# Editing a minibinder against a MutS-like domain protein

A tryptophan on a helix near the target's N-terminus is the landmark of this site, offering a broad aromatic face to a binder. Nearby, a β-sheet presents backbone groups that another strand can pair with. The target is a DNA mismatch repair protein MutS-like N-terminal domain-containing protein from Bacteroidales, and the minibinder has 82 residues.

Target sequence: MNGKPNVEPPWMSLKRLIETRMVEILCKEQGNRKYIRLYGAGEYWHAYEESACQLSRIFTECETALFRHKDYPFPVVMVSIPDSELRTYIRQHIPVCDKPDYKKLLVAELSVSEYRAWHEHAVKEFL

Starting binder: GVPLKFSVYIAPKDPKKDVLKELKIIKKKVDKKDAKFVAKIMKELKKTDSRKKQIKIVEKYAEANKKFRFFLDLLLLMFSNN

Initially, the binder's Glu59, Asp73 and Leu76 meet that tryptophan, Trp11, while its first strand pairs with target Leu66. Each step edits the best design so far, called the template, and is compared with it. All structures and outcomes here are computed rather than measured, so real binding may differ.

Step 1. F6A with F70N outperforms the start in silico by a wide margin, becoming the template. On the binder's fourth helix, Phe70 lies against target Tyr44, Glu63 and Ser80; Asn70 keeps Tyr44 and hydrogen-bonds to Glu63. In the first strand, Ala6 retains the backbone bond to target Leu66 and adds one to Thr64. Shedding bulky rings may let the binder settle closer, though neither edit can be credited alone.

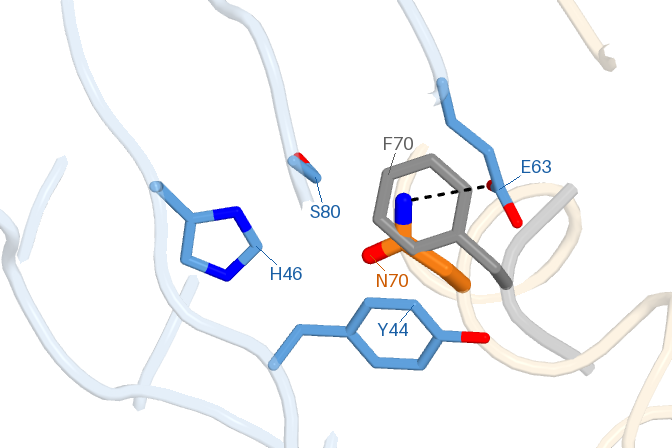
F70N, with the old side chain gray, the new one orange, and target Tyr44, His46, Glu63 and Ser80 blue. Dashes in these pictures mark polar contacts in a single prediction; some don't hold up in repeat predictions, and the text doesn't count them.

Step 2. D73F with L77K is predicted to be very harmful. In the template, binder Asp73 rests on target Trp11, and Leu77 on target Leu14, Lys15 and Phe67. The variant cannot be placed reliably, but a lysine would plausibly suit neither that largely hydrophobic patch nor its positive charge.

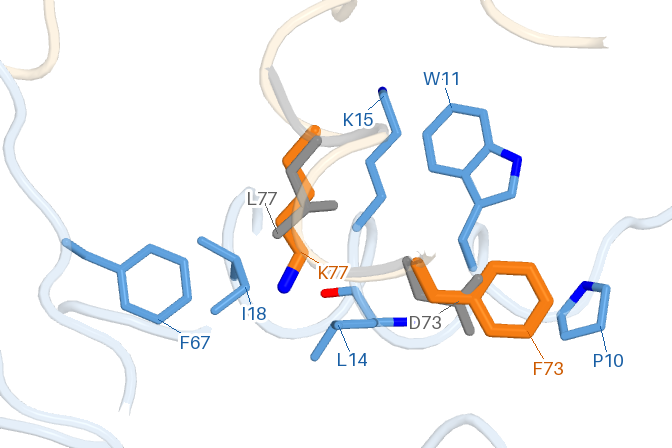
L77K and D73F overlaid on the template's pose, near target Trp11, Leu14, Lys15 and Phe67.

Step 3. I10V plus K66R underperforms badly in silico. Binder Ile10, in the loop after the first strand, contacts target Phe67 and His69 and bonds to the backbone of Arg68. Valine only grazes Arg68 and His69, perhaps because it is too short. Binder Arg66 loses the lysine's faint contact with target Tyr44.

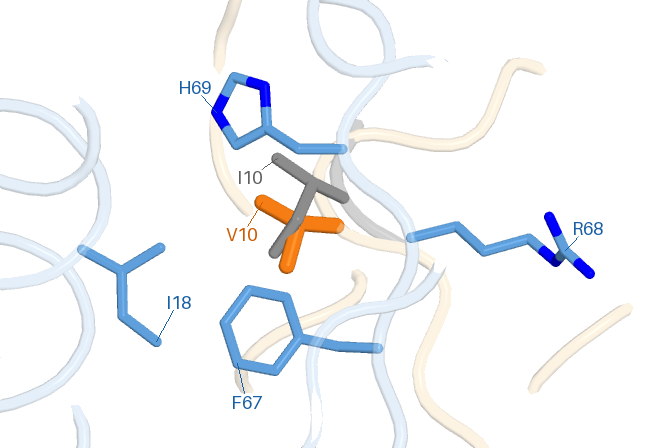
I10V beside target Phe67, Arg68 and His69.

Step 4. Combining V8L and I10F is predicted to do considerable harm. Both positions keep their contacts, and Phe10 also reaches target Ile18, while binder Leu74 loses target Phe67. The larger side chains may crowd that ring, although the contacts hardly explain so large a drop.

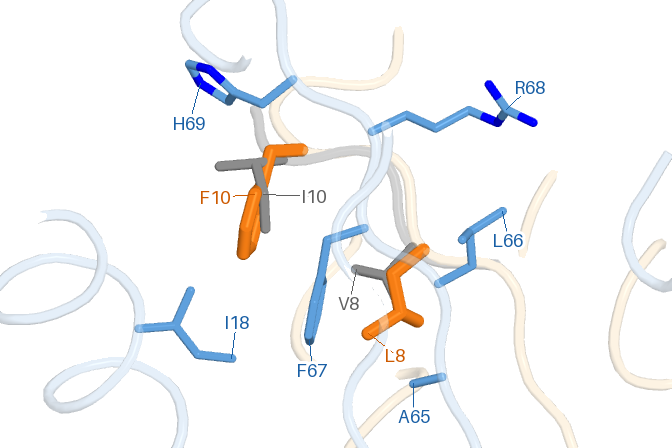
I10F and V8L with target Ile18, Leu66, Phe67 and His69.

Step 5. With P3S and D73H, the design underperforms in silico. Position 3 still only brushes target Cys62, and His73 adds target Pro10 to its Trp11 contact. However, binder Leu4 loses its packing against target Glu63 and its backbone bond to Thr64, suggesting that this end of the strand pairing loosens.

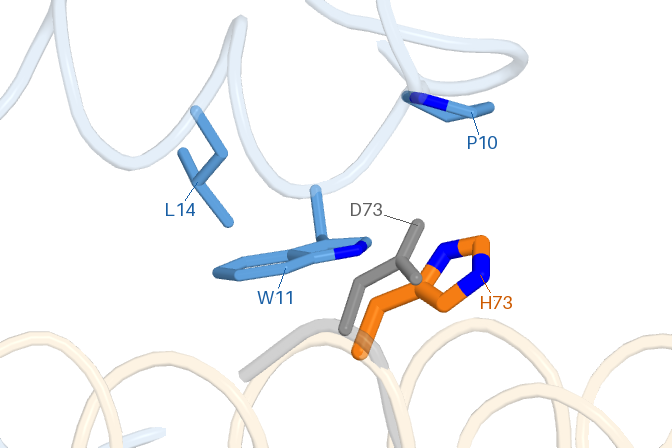
D73H beside target Pro10, Trp11 and Leu14.

Step 6. A6V with S7F is predicted to be strongly harmful. Val6 keeps the backbone bond to target Thr64 but loses that to Leu66. Binder Phe7 lies against target Leu66 and Phe126, but cannot make the serine's hydrogen bond to Arg68. Added hydrophobic bulk seems a poor exchange for these bonds.

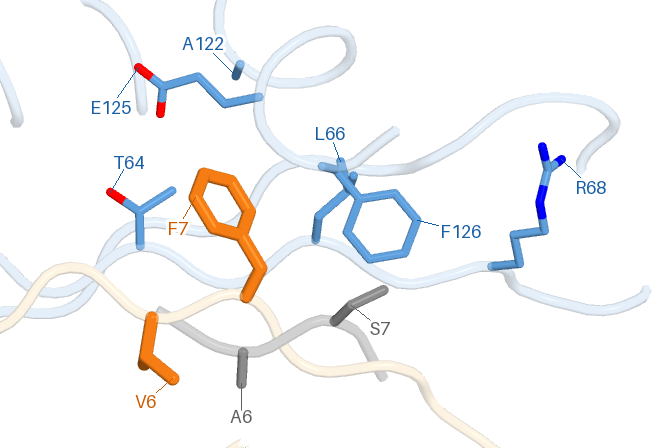
A6V and S7F with target Thr64, Leu66, Arg68 and Phe126.

Step 7. Pairing I10V with L76Y underperforms severely in silico. The edits alter both the loop contact with target Phe67 and His69 and the helix contact with target Trp11. No dependable bound arrangement emerges, so the cause stays open.

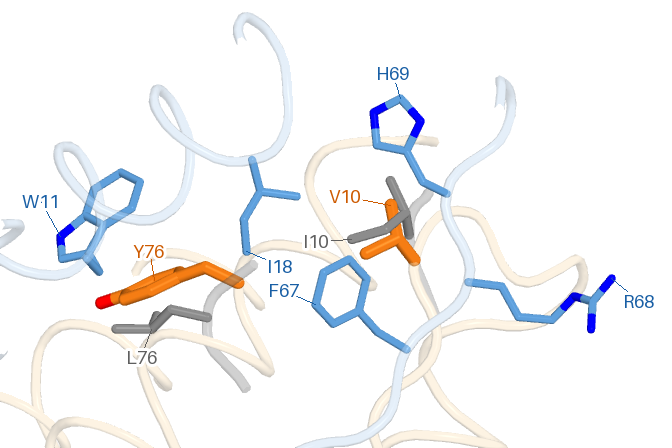
I10V and L76Y with target Trp11, Phe67 and His69.

Step 8. P3L and S80N together are predicted to be very harmful. Binder Ser80, just past the fourth helix, hydrogen-bonds to target Lys15 and Glu19, whereas asparagine merely skims Lys15. A small hydroxyl may fit between these charges better than an amide. Binder Leu3 stays peripheral, near target Glu61, and the backbone pairing with target Thr64 disappears.

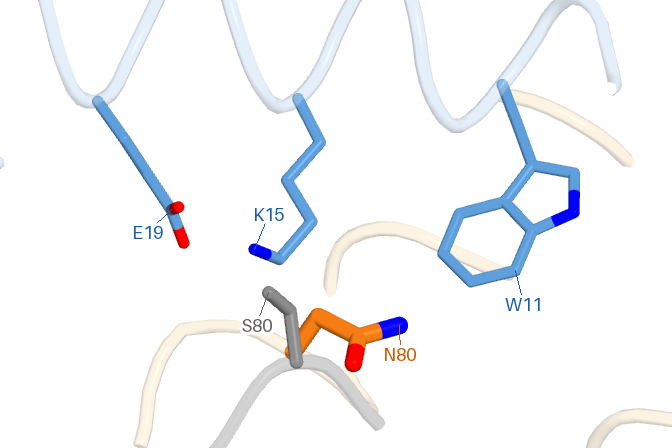
S80N near target Trp11, Lys15 and Glu19.

Step 9. The A6S and N70Y variant greatly underperforms in silico. Tyr70 covers target Tyr44, Glu63 and Ser80, hydrogen-bonding to Ser80 instead of Glu63. Meanwhile, backbone bonds vanish from binder Leu4, Ser6 and Val8 to target Thr64, Leu66 and Arg68, respectively. Either the large ring or the serine could be disturbing the pairing.

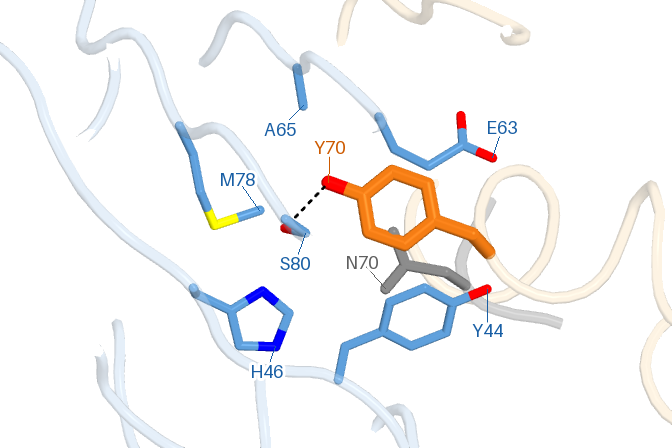
N70Y among target Tyr44, His46, Glu63 and Ser80.

Step 10. N70S alone is predicted to be highly harmful. Serine still touches target Tyr44 and hydrogen-bonds to Glu63, yet binder Leu4 and Ala6 lose their backbone bonds to target Thr64. The hydrogen bond is evidently not enough; asparagine's length may set a spacing that suits the strand.

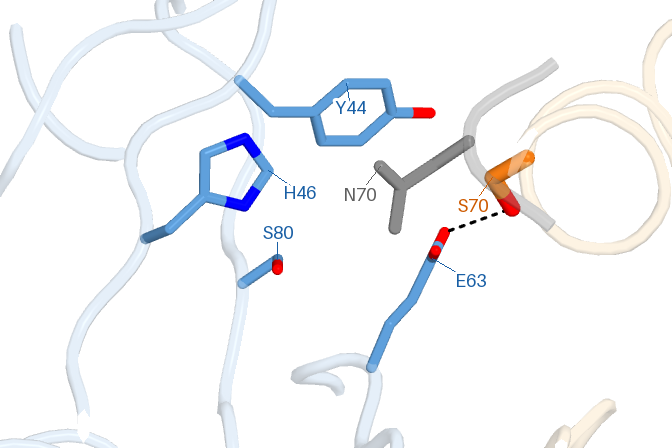
N70S facing target Tyr44 and Glu63.

Step 11. N70D underperforms sharply in silico. The variant has no trustworthy placement, so only chemistry offers a reason. Aspartate is about asparagine's size, but replaces the amide donor with a negative charge that probably repels target Glu63.

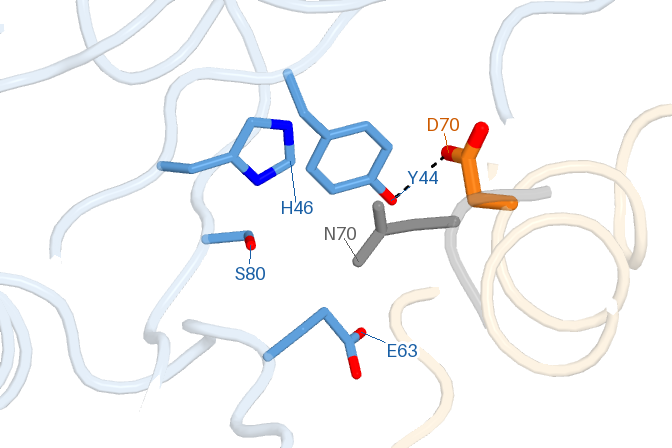
N70D with target Tyr44, His46 and Glu63.

Step 12. L74T is predicted to be helpful and joins the template. On the fourth helix, Leu74 contacts target Leu14, Ala65, Phe67 and Met78, while threonine keeps only Phe67. In return, binder Tyr9 reaches target His69, binder Asn70 hydrogen-bonds to target Ser80, and the backbone of binder Phe71 bonds to target Glu63. A smaller residue here may let its neighbours seat better.

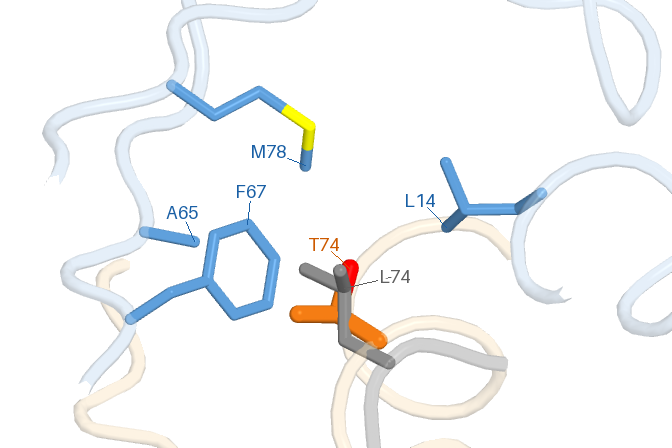
L74T amid target Leu14, Ala65, Phe67 and Met78.

Step 13. K67M is predicted to be harmless but no improvement, so the template stands. Lysine and methionine alike only graze target Glu63 from the fourth helix, suggesting that this charge matters little. Binder Tyr9 loses target His69 without apparent cost.

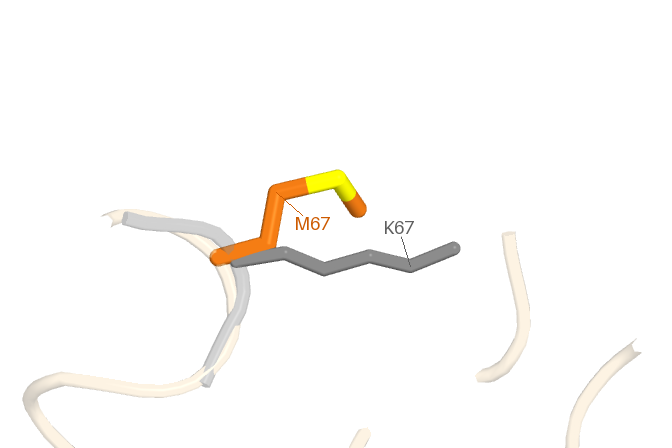
K67M, with no target residue close enough to draw.

Step 14. V8Y with L77M underperforms by a large margin in silico. Tyr8 keeps the backbone bond to target Leu66 but loses the bond to Arg68 and the packing against Phe67. Binder Met77 also leaves target Phe67, touching Ile18 instead. Valine and leucine appear to fit around that ring better.

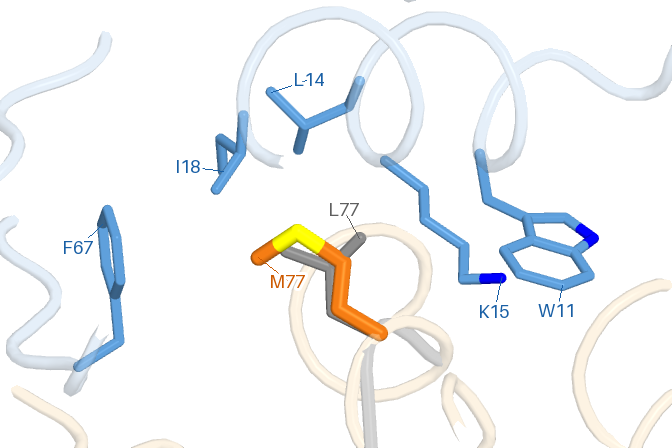
L77M near target Leu14, Lys15, Ile18 and Phe67.

Step 15. P3F plus S7W is predicted to be very harmful. Phe3 settles on target Thr60 and Glu61, and Trp7 spreads over target Leu66, Pro75, Phe126 and Leu127. As in step 6, an aromatic at position 7 forfeits the hydrogen bond to target Arg68, which may matter more than the extra surface.

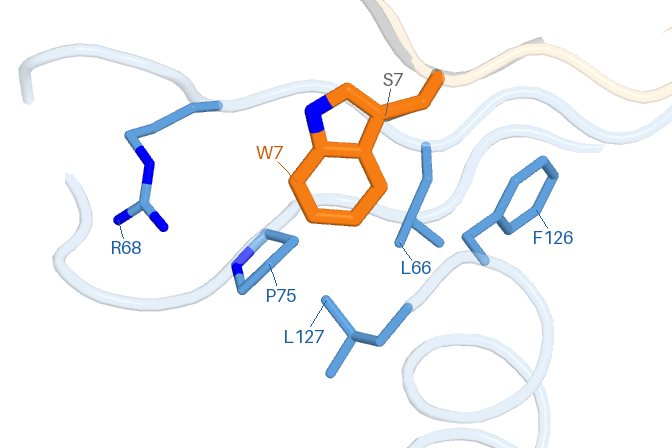
S7W beside target Leu66, Arg68, Pro75 and Phe126.

Step 16. I10L with A11E outperforms the template in silico, and both edits carry forward. Leu10 preserves the isoleucine's contacts with target Phe67, His69 and Tyr72 and its backbone bond to Arg68. Where binder Ala11 has no lasting contact, Glu11 leans on target His69 and hydrogen-bonds to it. That carboxylate–imidazole pairing is a plausible source of the gain, though it is not tested alone.

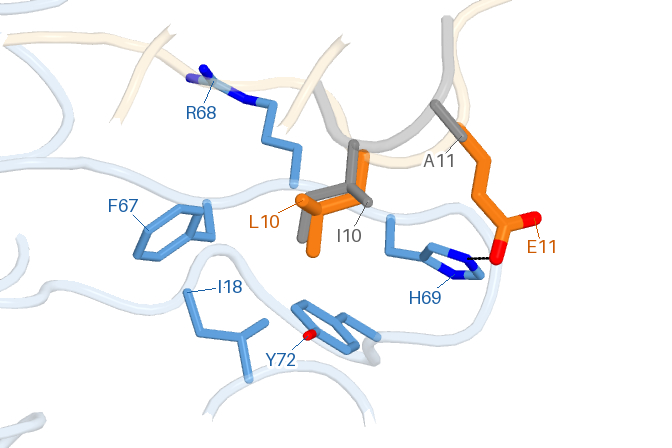
I10L and A11E with target Phe67, Arg68, His69 and Tyr72.

Step 17. K66F with N70Q is predicted to be harmful. Binder Phe66 engages target Tyr44 more fully than lysine does. Gln70 lies against target Tyr44, Glu63 and Ser80 but lacks the hydrogen bond to Glu63, perhaps because its extra methylene misplaces the amide.

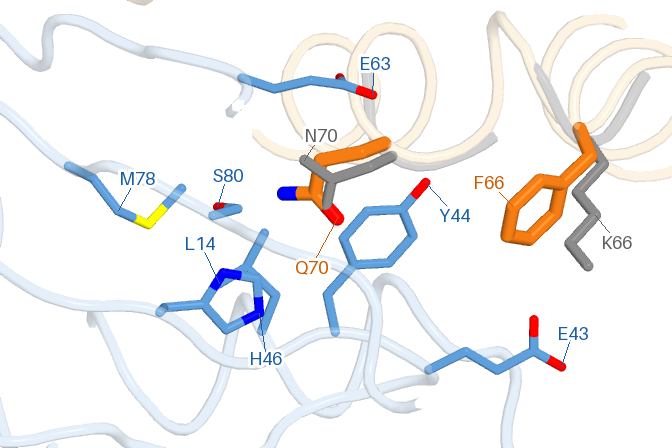
N70Q and K66F near target Tyr44, Glu63 and Ser80.

Step 18. K5Q with F71K underperforms heavily in silico. Neutral Gln5 stays on target Phe126 but gives up the lysine's salt bridge to Glu125. Binder Lys71 keeps the backbone bond to target Glu63, while binder Leu4 and Val8 lose theirs to target Thr64 and Arg68. The missing salt bridge may contribute, as may losing the phenylalanine's support within the binder.

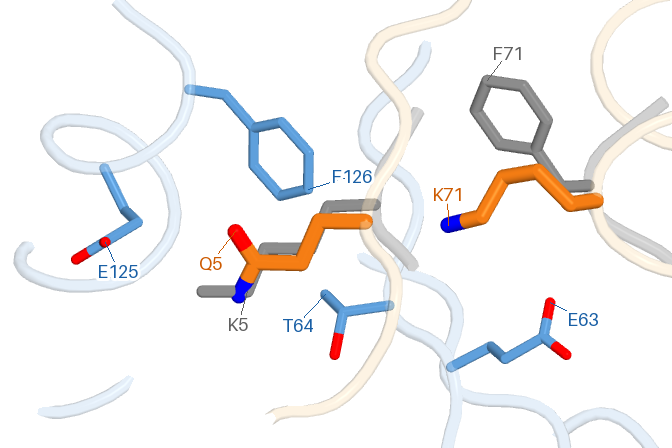
K5Q and F71K with target Glu63, Thr64, Glu125 and Phe126.

The best design is the template from step 16, carrying F6A, I10L, A11E, F70N and L74T. It far outperforms the start in silico, and its interface is predicted with confidence.

Final binder: GVPLKASVYLEPKDPKKDVLKELKIIKKKVDKKDAKFVAKIMKELKKTDSRKKQIKIVEKYAEANKKFRNFLDTLLLMFSNN

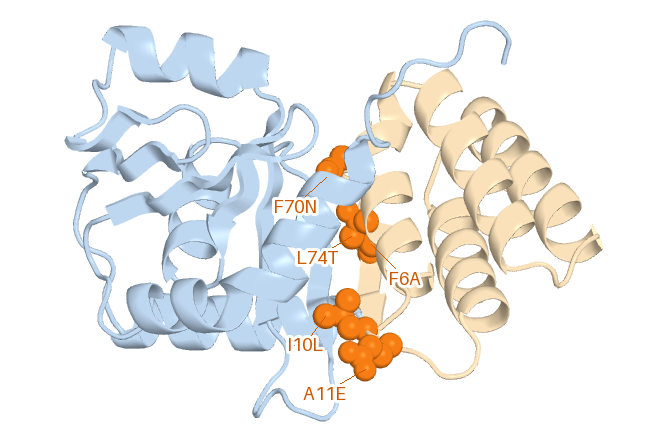
The final complex, with the target pale blue, the binder pale orange and side chains that differ from the start as orange spheres.

Against this target, the predictions favor a binder whose residues 4 to 10 pair with the backbone of target Thr64, Leu66 and Arg68. Along this stretch they prefer lysine at 5 for target Glu125, alanine at 6 and serine at 7 for target Arg68. Valine at 8 and leucine or isoleucine at 10 cover target Phe67, and glutamate at 11 meets target His69.

On the helical side, they favor asparagine at 70 facing target Glu63, threonine over leucine at 74, and leucine at 77 against target Leu14 and Phe67. Binder Glu59, Asp73 and Leu76 surround target Trp11, and binder Ser80 reaches target Lys15 and Glu19.

The clearest things to avoid are serine or aspartate at binder position 70. Paired edits also argue, less directly, against bulky residues at 6 to 8, valine at 10 and lysine at 77. Throughout, extra side-chain contact is a poor guide to predicted binding, especially when it comes at the expense of the strand pairing.